Side-chain substitutions in a minibinder against FMN reductase (NADPH) 2

The target was FMN reductase (NADPH) 2 from Rhizobiaceae.

Target sequence: MKVVVITGNLSRPSKTRAVADFMVDRVRASGNEASCWDLVDLHPHLGATVLPSSAAEIVKAALNDILASDVLVVGSPVYKASYTGLLKHLFDLVDMKALKGRYVIPFATGKASSHKPLVEASMEALFDFFEAQIHSRFIFALDEDFQNGALSENLRALVDRELDAARRAVSP

Starting binder sequence: SFLDQMSPEERVAFLKAFQSVEPKFSGEELGTAKGQDRFYQAFAKKYPEFADIVDRNLNEIYSGDSYFSKSDIAEYLAQ

Predicted complex (target, then binder):
């Protein structure tokens, strides 16, 4: 099983990337392949890309990794009640049929709990368009779920539970 | 990361100014454009020398990746 984690953070350090790095570590500890990309990895090439065929090598590598995944994890910091615009741009480059039936785990980090239903709805709309199989529970983390940029014990346990549930759903 | 473009002395002065105003606003209210504007107006009135920095960086300050929580600032200033 190959898990690819994509996060929409525009800089580092990033609480969103910290969740992704923990997920990668946990997936690998269970004997599965995992990789992670963030938008810092893709800067400045992603923003300059209008057509998938003209994308720089690094952007093509990320797109190919998404296409090769069994499970796609997509996380973003909340910006203005939504996921980041550059994350949307990445998915604008993905063929409309490429993610049909793909198991997708969305997550977000935010400053206000009132953002959770808003970012959840917008991420669900995106992956519903792709006809993906969206994980049943949305992972949402607030500032109190982190200590010095590291995930709290409670957040680690929540993420572990959701990764385990996703593994069972994909491999009954 | 906009803090990385400031001198260490400017960073400390900015964070102290930020901490003296920002905690008067709730996190839920700061999740809205109206709340962020009210914070910005109050901050800019008291610290006009830092107003432009806040105005240009509100997206980073109030993003889910922000390291501008009360505890984050307190830890930085205690170093």
């Amino acid at each position: 099983m190959k898990v690819v984690v994509i996060t929409g953070n525009l800089s580092r350090p990033s609480k969103t990337r910290a969740v992704a790095d923990f997920m990668v570590d946990r997936v690998r500890a269970s004997g599965n392949e995992a990789s992670c990309w963030d938008l810092v990895d893709l800067h400045p090439h992603l923003g300059a890309t209008v057509l998938p065929s003209s994308a720089a090598e690094i952007v093509k590598a990320a797109l190919n990794d998404i296409l090769a995944s069994d499970v796609l994890v997509v996380g973003s910091p909340v910006y203005k009640a939504s996921y980041t615009g550059l994350l949307k741009h990445l998915f604008d480059l993905v063929d409309m049929k490429a993610l049909k039936g793909r198991y997708v785990i969305p997550f977000a980090t935010g400053k206000a709990s009132s953002h959770k239903p808003l970012v959840e709805a917008s991420m669900e709309a995106l992956f519903d368009f792709f006809e993906a199989q969206i994980h049943s529970r949305f992972i949402f983390a607030l500032d109190e779920d982190f200590q010095n940029g590291a995930l709290s014990e409670n957040l680690r346990a929540l993420v572990d539970r959701e990764l385990d549930a996703a593994r069972r759903a994909v491999s009954p | 990361s906009f803090l990385d473009q400031m001198s260490p002395e400017e960073r400390v002065a900015f964070l102290k100014a930020f901490q003296s105003v920002e905690p008067k606003f709730s996190g839920e209210e700061l999740g809205t454009a109206k709340g962020q504007d009210r914070f910005y107006q109050a901050f800019a009135k008291k610290y006009p020398e830092f107003a432009d920095i806040v105005d240009r960086n509100l997206n980073e300050i109030y993003s889910g990746d922000s390291y501008f929580s009360k505890s984050d600032i307190a830890e930085y200033l205690a170093q």

Every structure and binding outcome described here was predicted by computation rather than measured.

The first mutant changed binder glycine 64 to leucine and aspartate 65 to methionine, both in a loop. The Gly64 backbone had hydrogen-bonded to target Val78 and Thr109, and Asp65 to target Ser14, Lys15 and Thr16. The pair was predicted to be harmful, and the starting design remained the incumbent. No reliable binding position emerged, plausibly because leucine needed more room and methionine could not replace the carboxylate's hydrogen bonds.

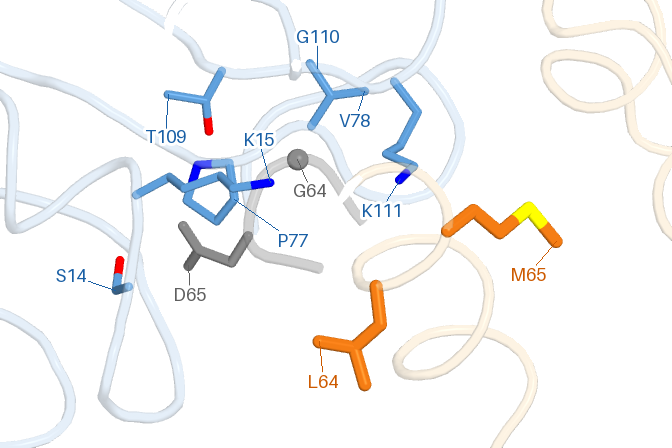
Glycine 64 to leucine and aspartate 65 to methionine, overlaid on the earlier pose, with old side chains gray, new ones orange, and target residues including Ser14 and Val78 blue. In every panel, a dashed line is a polar contact in that particular model; a bond that most other predictions lack is treated as absent in the text.

Next, binder tyrosine 62 was changed to phenylalanine and serine 71 to lysine. Tyr62, in helix 4, had grazed target Val78 and Lys111; Ser71, in helix 5, had no stable partner. Predicted to be helpful, this mutant became the incumbent. Lys71 hydrogen-bonded to the backbone of target Phe146 and lay against Gln147, while Phe62 stayed peripheral. Lysine's reach may have contributed, although neither substitution was tried alone.

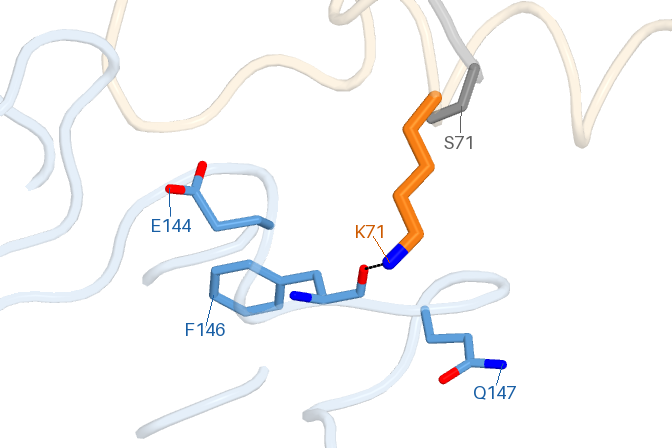
Serine 71 to lysine, with target Glu144, Phe146 and Gln147.

Binder phenylalanine 68 to valine altered a loop residue that brushed target Lys111, while lysine 71 to arginine altered the partner of target Phe146 and Gln147. The combination was predicted to be harmful. Val68 made no lasting contact, and Arg71 kept the hydrogen bond but lost the Gln147 packing, perhaps because its broader tip fitted less well.

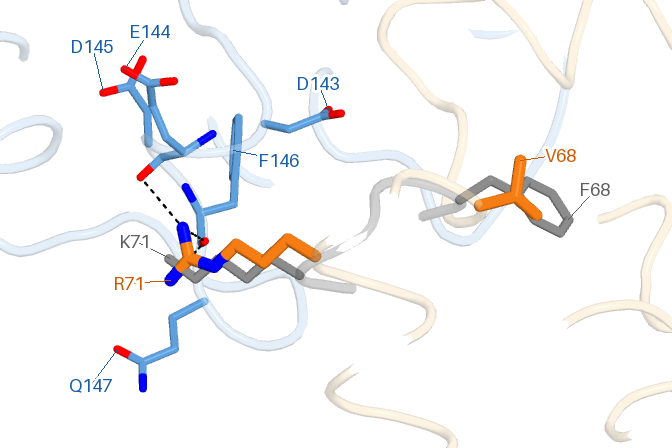
Phenylalanine 68 to valine and lysine 71 to arginine, with target Asp143 through Gln147.

Another mutant took binder glycine 64 to isoleucine and lysine 71 to tyrosine. Gly64 had bonded to target Val78 and Thr109, and Lys71 to target Phe146. This was predicted to be very harmful. The complex could not be modelled confidently; a branched side chain may have obstructed the loop's close approach, and tyrosine lacked lysine's flexible amine.

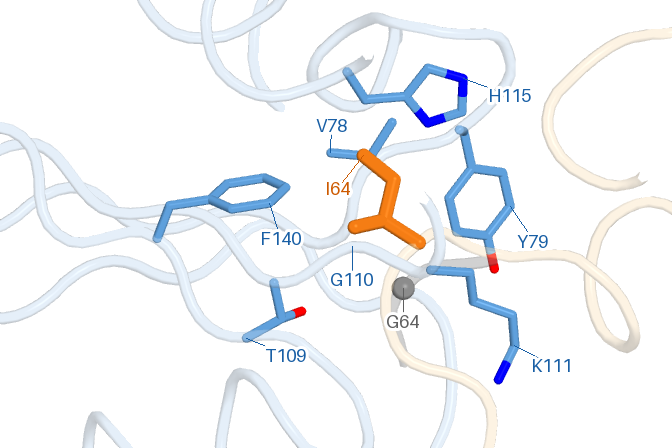
Glycine 64 to isoleucine, overlaid on the earlier pose, with target Val78, Thr109 and Gly110.

Binder glutamate 28 to methionine came with glutamate 75 to glycine. Glu28, in helix 2, had hydrogen-bonded to the side chains and backbone of target Ser113 and Ser114, and Glu75, in helix 5, to the backbone of target Asn148. Together they were predicted to be harmful. Neither replacement held a contact, and binder Gly64 lost its hydrogen bonds. Methionine probably could not satisfy a site rich in hydrogen-bond donors.

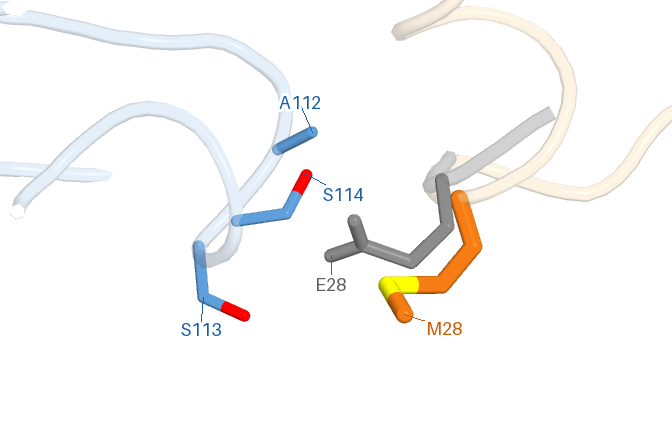
Glutamate 28 to methionine, with target Ala112, Ser113 and Ser114.

Binder tyrosine 67 was then changed to tryptophan and aspartate 72 to glutamate. Tyr67, in the loop, had rested on target Pro13, Ser14 and Lys15, and Asp72, in helix 5, had formed a salt bridge with that lysine. The pair was predicted to be helpful and was carried forward. Trp67 spanned target Pro13, Lys15, Phe146, Gly149 and Ala150, while Glu72 kept the bridge without sitting near the like charge of target Asp143. The larger ring's wider coverage was a plausible, though unisolated, cause.

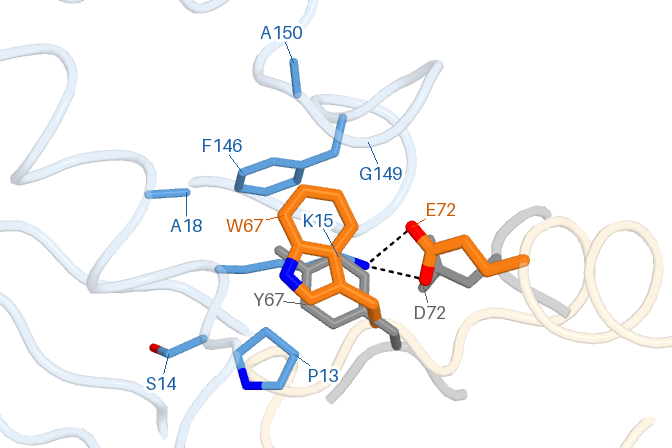
Tyrosine 67 to tryptophan and aspartate 72 to glutamate, with target Pro13, Lys15 and Phe146.

In this new incumbent, serine 63 was changed to threonine and glutamate 75 to alanine. Ser63, in the loop, had bonded backbone to backbone with target Val78 and leaned on Tyr79; Glu75 now had no regular partner. The mutant was predicted to be severely harmful. No dependable pose was found, suggesting that even an added methyl group might crowd position 63.

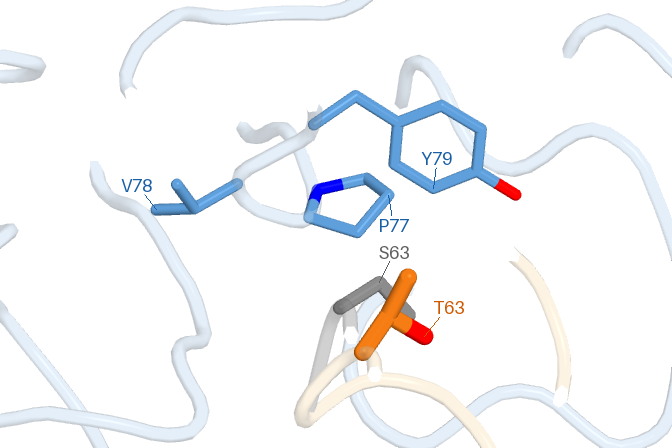
Serine 63 to threonine, with target Pro77, Val78 and Tyr79.

Binder glutamate 60 to methionine and phenylalanine 62 to glutamate both fell in helix 4. Glu60 had hydrogen-bonded to target Ser11, and Phe62 had skimmed target Val78 and Lys111. The predicted effect was very harmful. Met60 lost the bond, while Glu62 engaged target Tyr79 and the Lys80 backbone. Binder Ser63 and Gly64 lost their bonds to target Val78 and Thr109, so the new contacts may have displaced the loop.

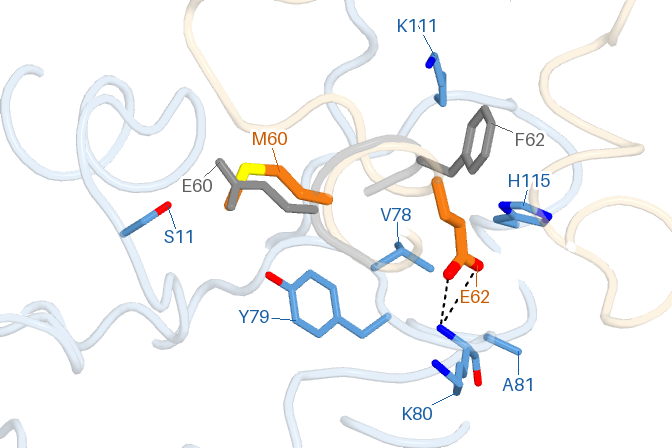
Glutamate 60 to methionine and phenylalanine 62 to glutamate, with target Ser11, Tyr79 and Lys80.

The next mutant changed binder glutamate 28 to serine and serine 63 to methionine. Glu28 had engaged target Ala112, Ser113 and Ser114, and Ser63 target Val78 and Tyr79. These substitutions were predicted to be highly harmful. The binder's placement became uncertain; serine may have been too short at one site and methionine too bulky at the other.

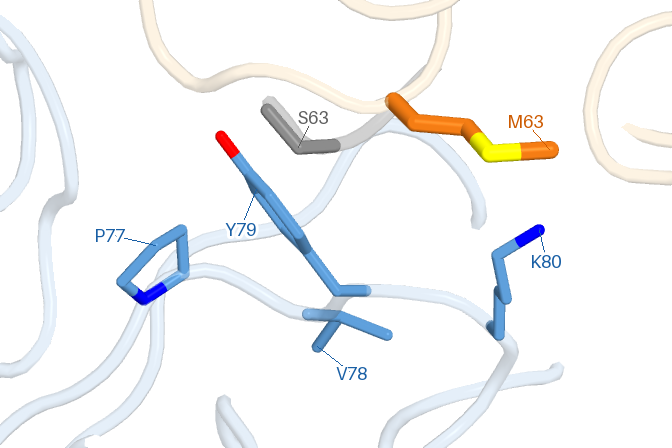
Serine 63 to methionine, with target Pro77 through Lys80.

Binder aspartate 65 to histidine was paired with glutamate 72 to aspartate. Asp65 had bonded to target Ser14, Lys15 and Thr16, and Glu72 had bridged to target Lys15. The result was predicted to be very harmful, and no trustworthy complex emerged. Because earlier incumbents had accommodated Asp72, the likelier cause was histidine, which offered neither aspartate's compactness nor its negative charge.

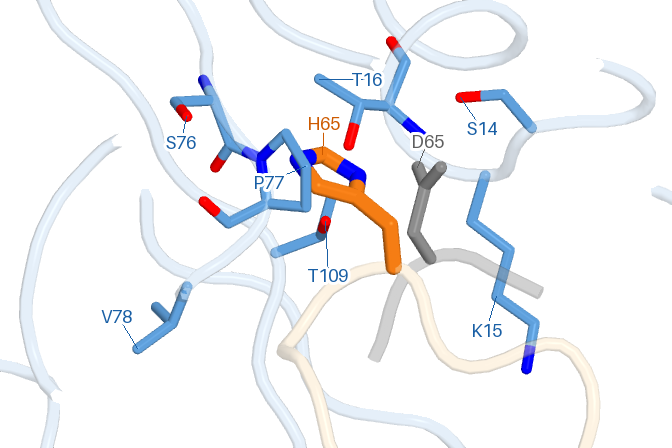
Aspartate 65 to histidine, overlaid on the earlier pose, with target Ser14, Lys15 and Thr16.

Binder glycine 31 to asparagine accompanied serine 63 to arginine. The backbone of Gly31, in helix 2, had bonded to target His115, while Ser63 adjoined target Val78 and Tyr79. This pairing was predicted to be strongly harmful. Asn31 kept its bond and added packing against target Lys111, Ala112 and His115. Arg63 retained the Tyr79 contact but lost the Val78 bond, and binder Glu28 lost its bond to the target Ser114 backbone. The larger residues may have shifted the fit.

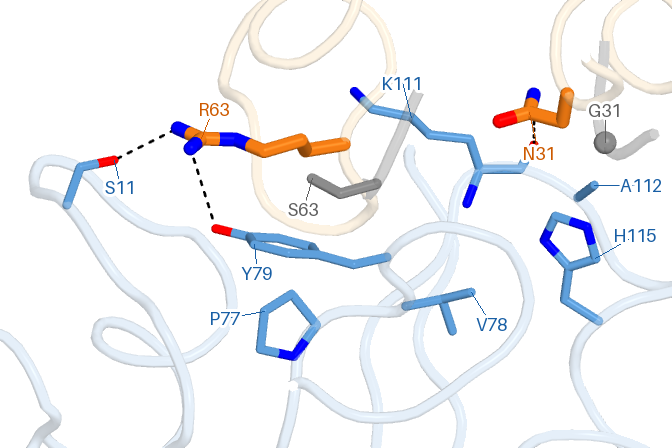
Glycine 31 to asparagine and serine 63 to arginine, with target Val78, Tyr79 and His115.

Binder glutamate 28 was next changed to glycine and isoleucine 61 to tyrosine. Glu28 had held target Ser113 and Ser114, whereas Ile61, in helix 4, had only grazed target Lys111. The prediction was again very harmful. Tyr61 remained marginal and Gly28 merely brushed target Ala112, pointing to the missing carboxylate as the probable cause.

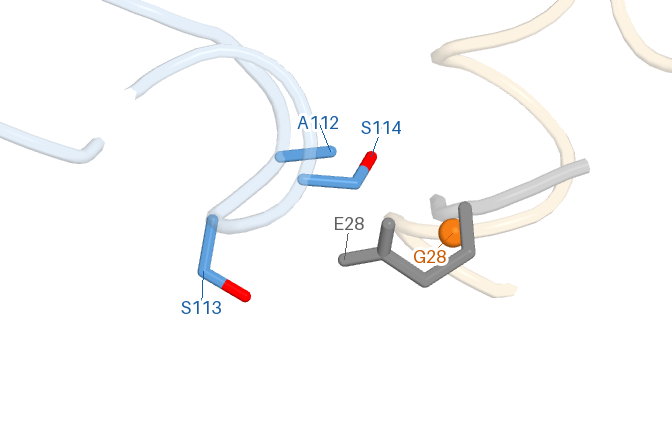
Glutamate 28 to glycine, with target Ala112, Ser113 and Ser114.

A further mutant combined binder valine 12 to glutamate with serine 63 to leucine. Val12, in helix 1, had no persistent contact, while Ser63 had lain against target Val78 and Tyr79. The changes were predicted to be severely harmful. No reliable pose resulted, consistent with crowding at position 63, although the new charge could also have disturbed helix 1.

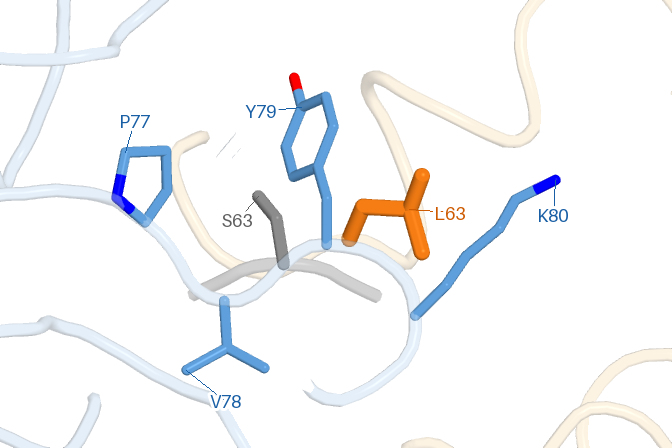
Serine 63 to leucine, with target Pro77 through Lys80.

Binder glutamate 28 to valine and phenylalanine 62 to serine replaced, respectively, the partner of target Ser113 and Ser114 and a ring lightly touching target Val78 and Lys111. They were predicted to be very harmful. Both replacements made only glancing contacts, and backbone bonds to target His115, Val78 and Thr109 disappeared. Valine's side chain, unable to hydrogen-bond, may have left helix 2 unanchored.

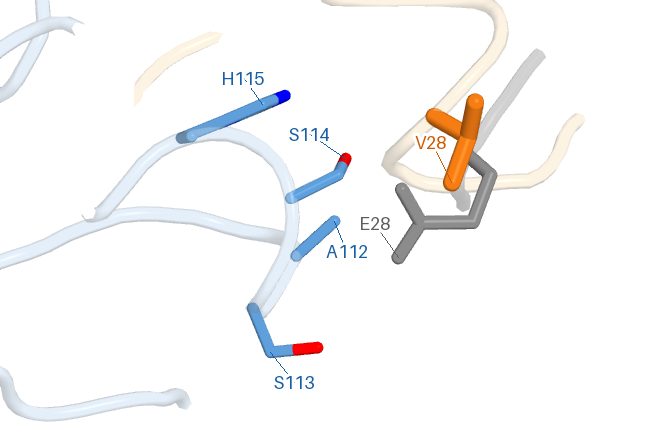
Glutamate 28 to valine, with target Ala112 through His115.

Binder phenylalanine 68 was changed to leucine and glutamate 72 to aspartate. Phe68 had skimmed target Lys111, and Glu72 had paired with target Lys15. The mutant was predicted to be helpful and became the incumbent. Leu68 had no stable partner, and Asp72 kept the salt bridge but again approached target Asp143. These contacts did not explain the gain, though binder Ser66 and Lys71 recovered hydrogen bonds to target Lys15 and Phe146.

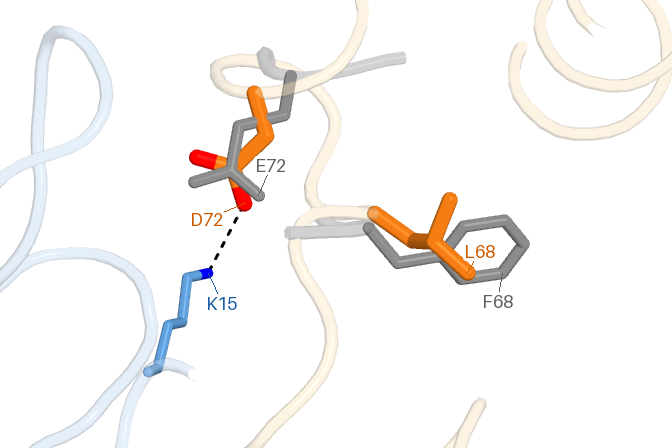
Phenylalanine 68 to leucine and glutamate 72 to aspartate, with target Lys15.

In the binder's loop, serine 66 was changed to lysine and serine 69 to arginine. The Ser66 backbone had bonded to target Lys15, and Ser69 had rested on target Asp143. The pair was predicted to be highly harmful. The binder could not be placed with confidence, possibly because of added bulk or positive charge near target Lys15.

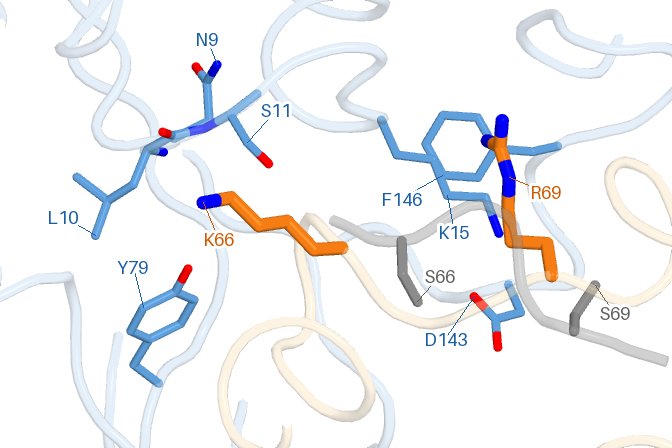
Serine 66 to lysine and serine 69 to arginine, overlaid on the earlier pose, with target Lys15 and Asp143.

The best design overall carried Phe62, Trp67, Leu68 and Lys71, with position 72 restored to aspartate. It was predicted to be far better than the starting binder, and its interface was modelled confidently.

Final binder sequence: SFLDQMSPEERVAFLKAFQSVEPKFSGEELGTAKGQDRFYQAFAKKYPEFADIVDRNLNEIFSGDSWLSKKDIAEYLAQ

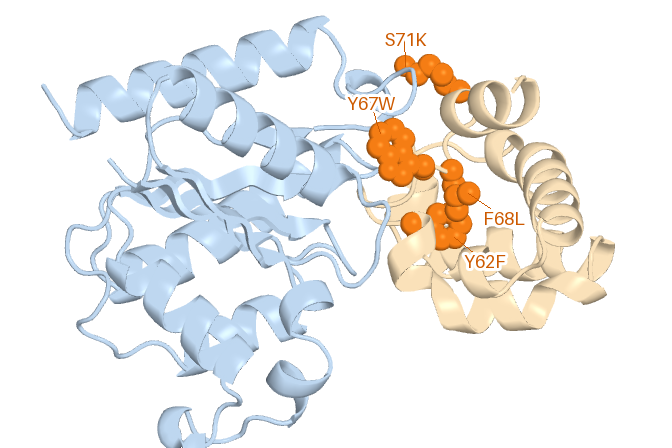
The final complex, with the target pale blue, the binder pale orange, and side chains differing from the start as orange spheres.

Because substitutions came in pairs, preferences at single positions remained inferences. The predictions favored carboxylates at two binder sites: Glu28 against target Ser113 and Ser114, and Asp65 against target Ser14 through Thr16. They favored small residues, binder Ser63 and Gly64, where the loop approached target Tyr79 and Thr109. Around these, they favored a broad aromatic at binder position 67 spanning target Pro13 and Phe146, lysine at 71 reaching the target Phe146 backbone, and an acid at 72 for target Lys15. They argued against removing the carboxylate at 28 or 65, enlarging 63 or 64, pairing a small or acidic residue at 62 with the loss of a bonding glutamate, and placing long basic side chains together at 66 and 69.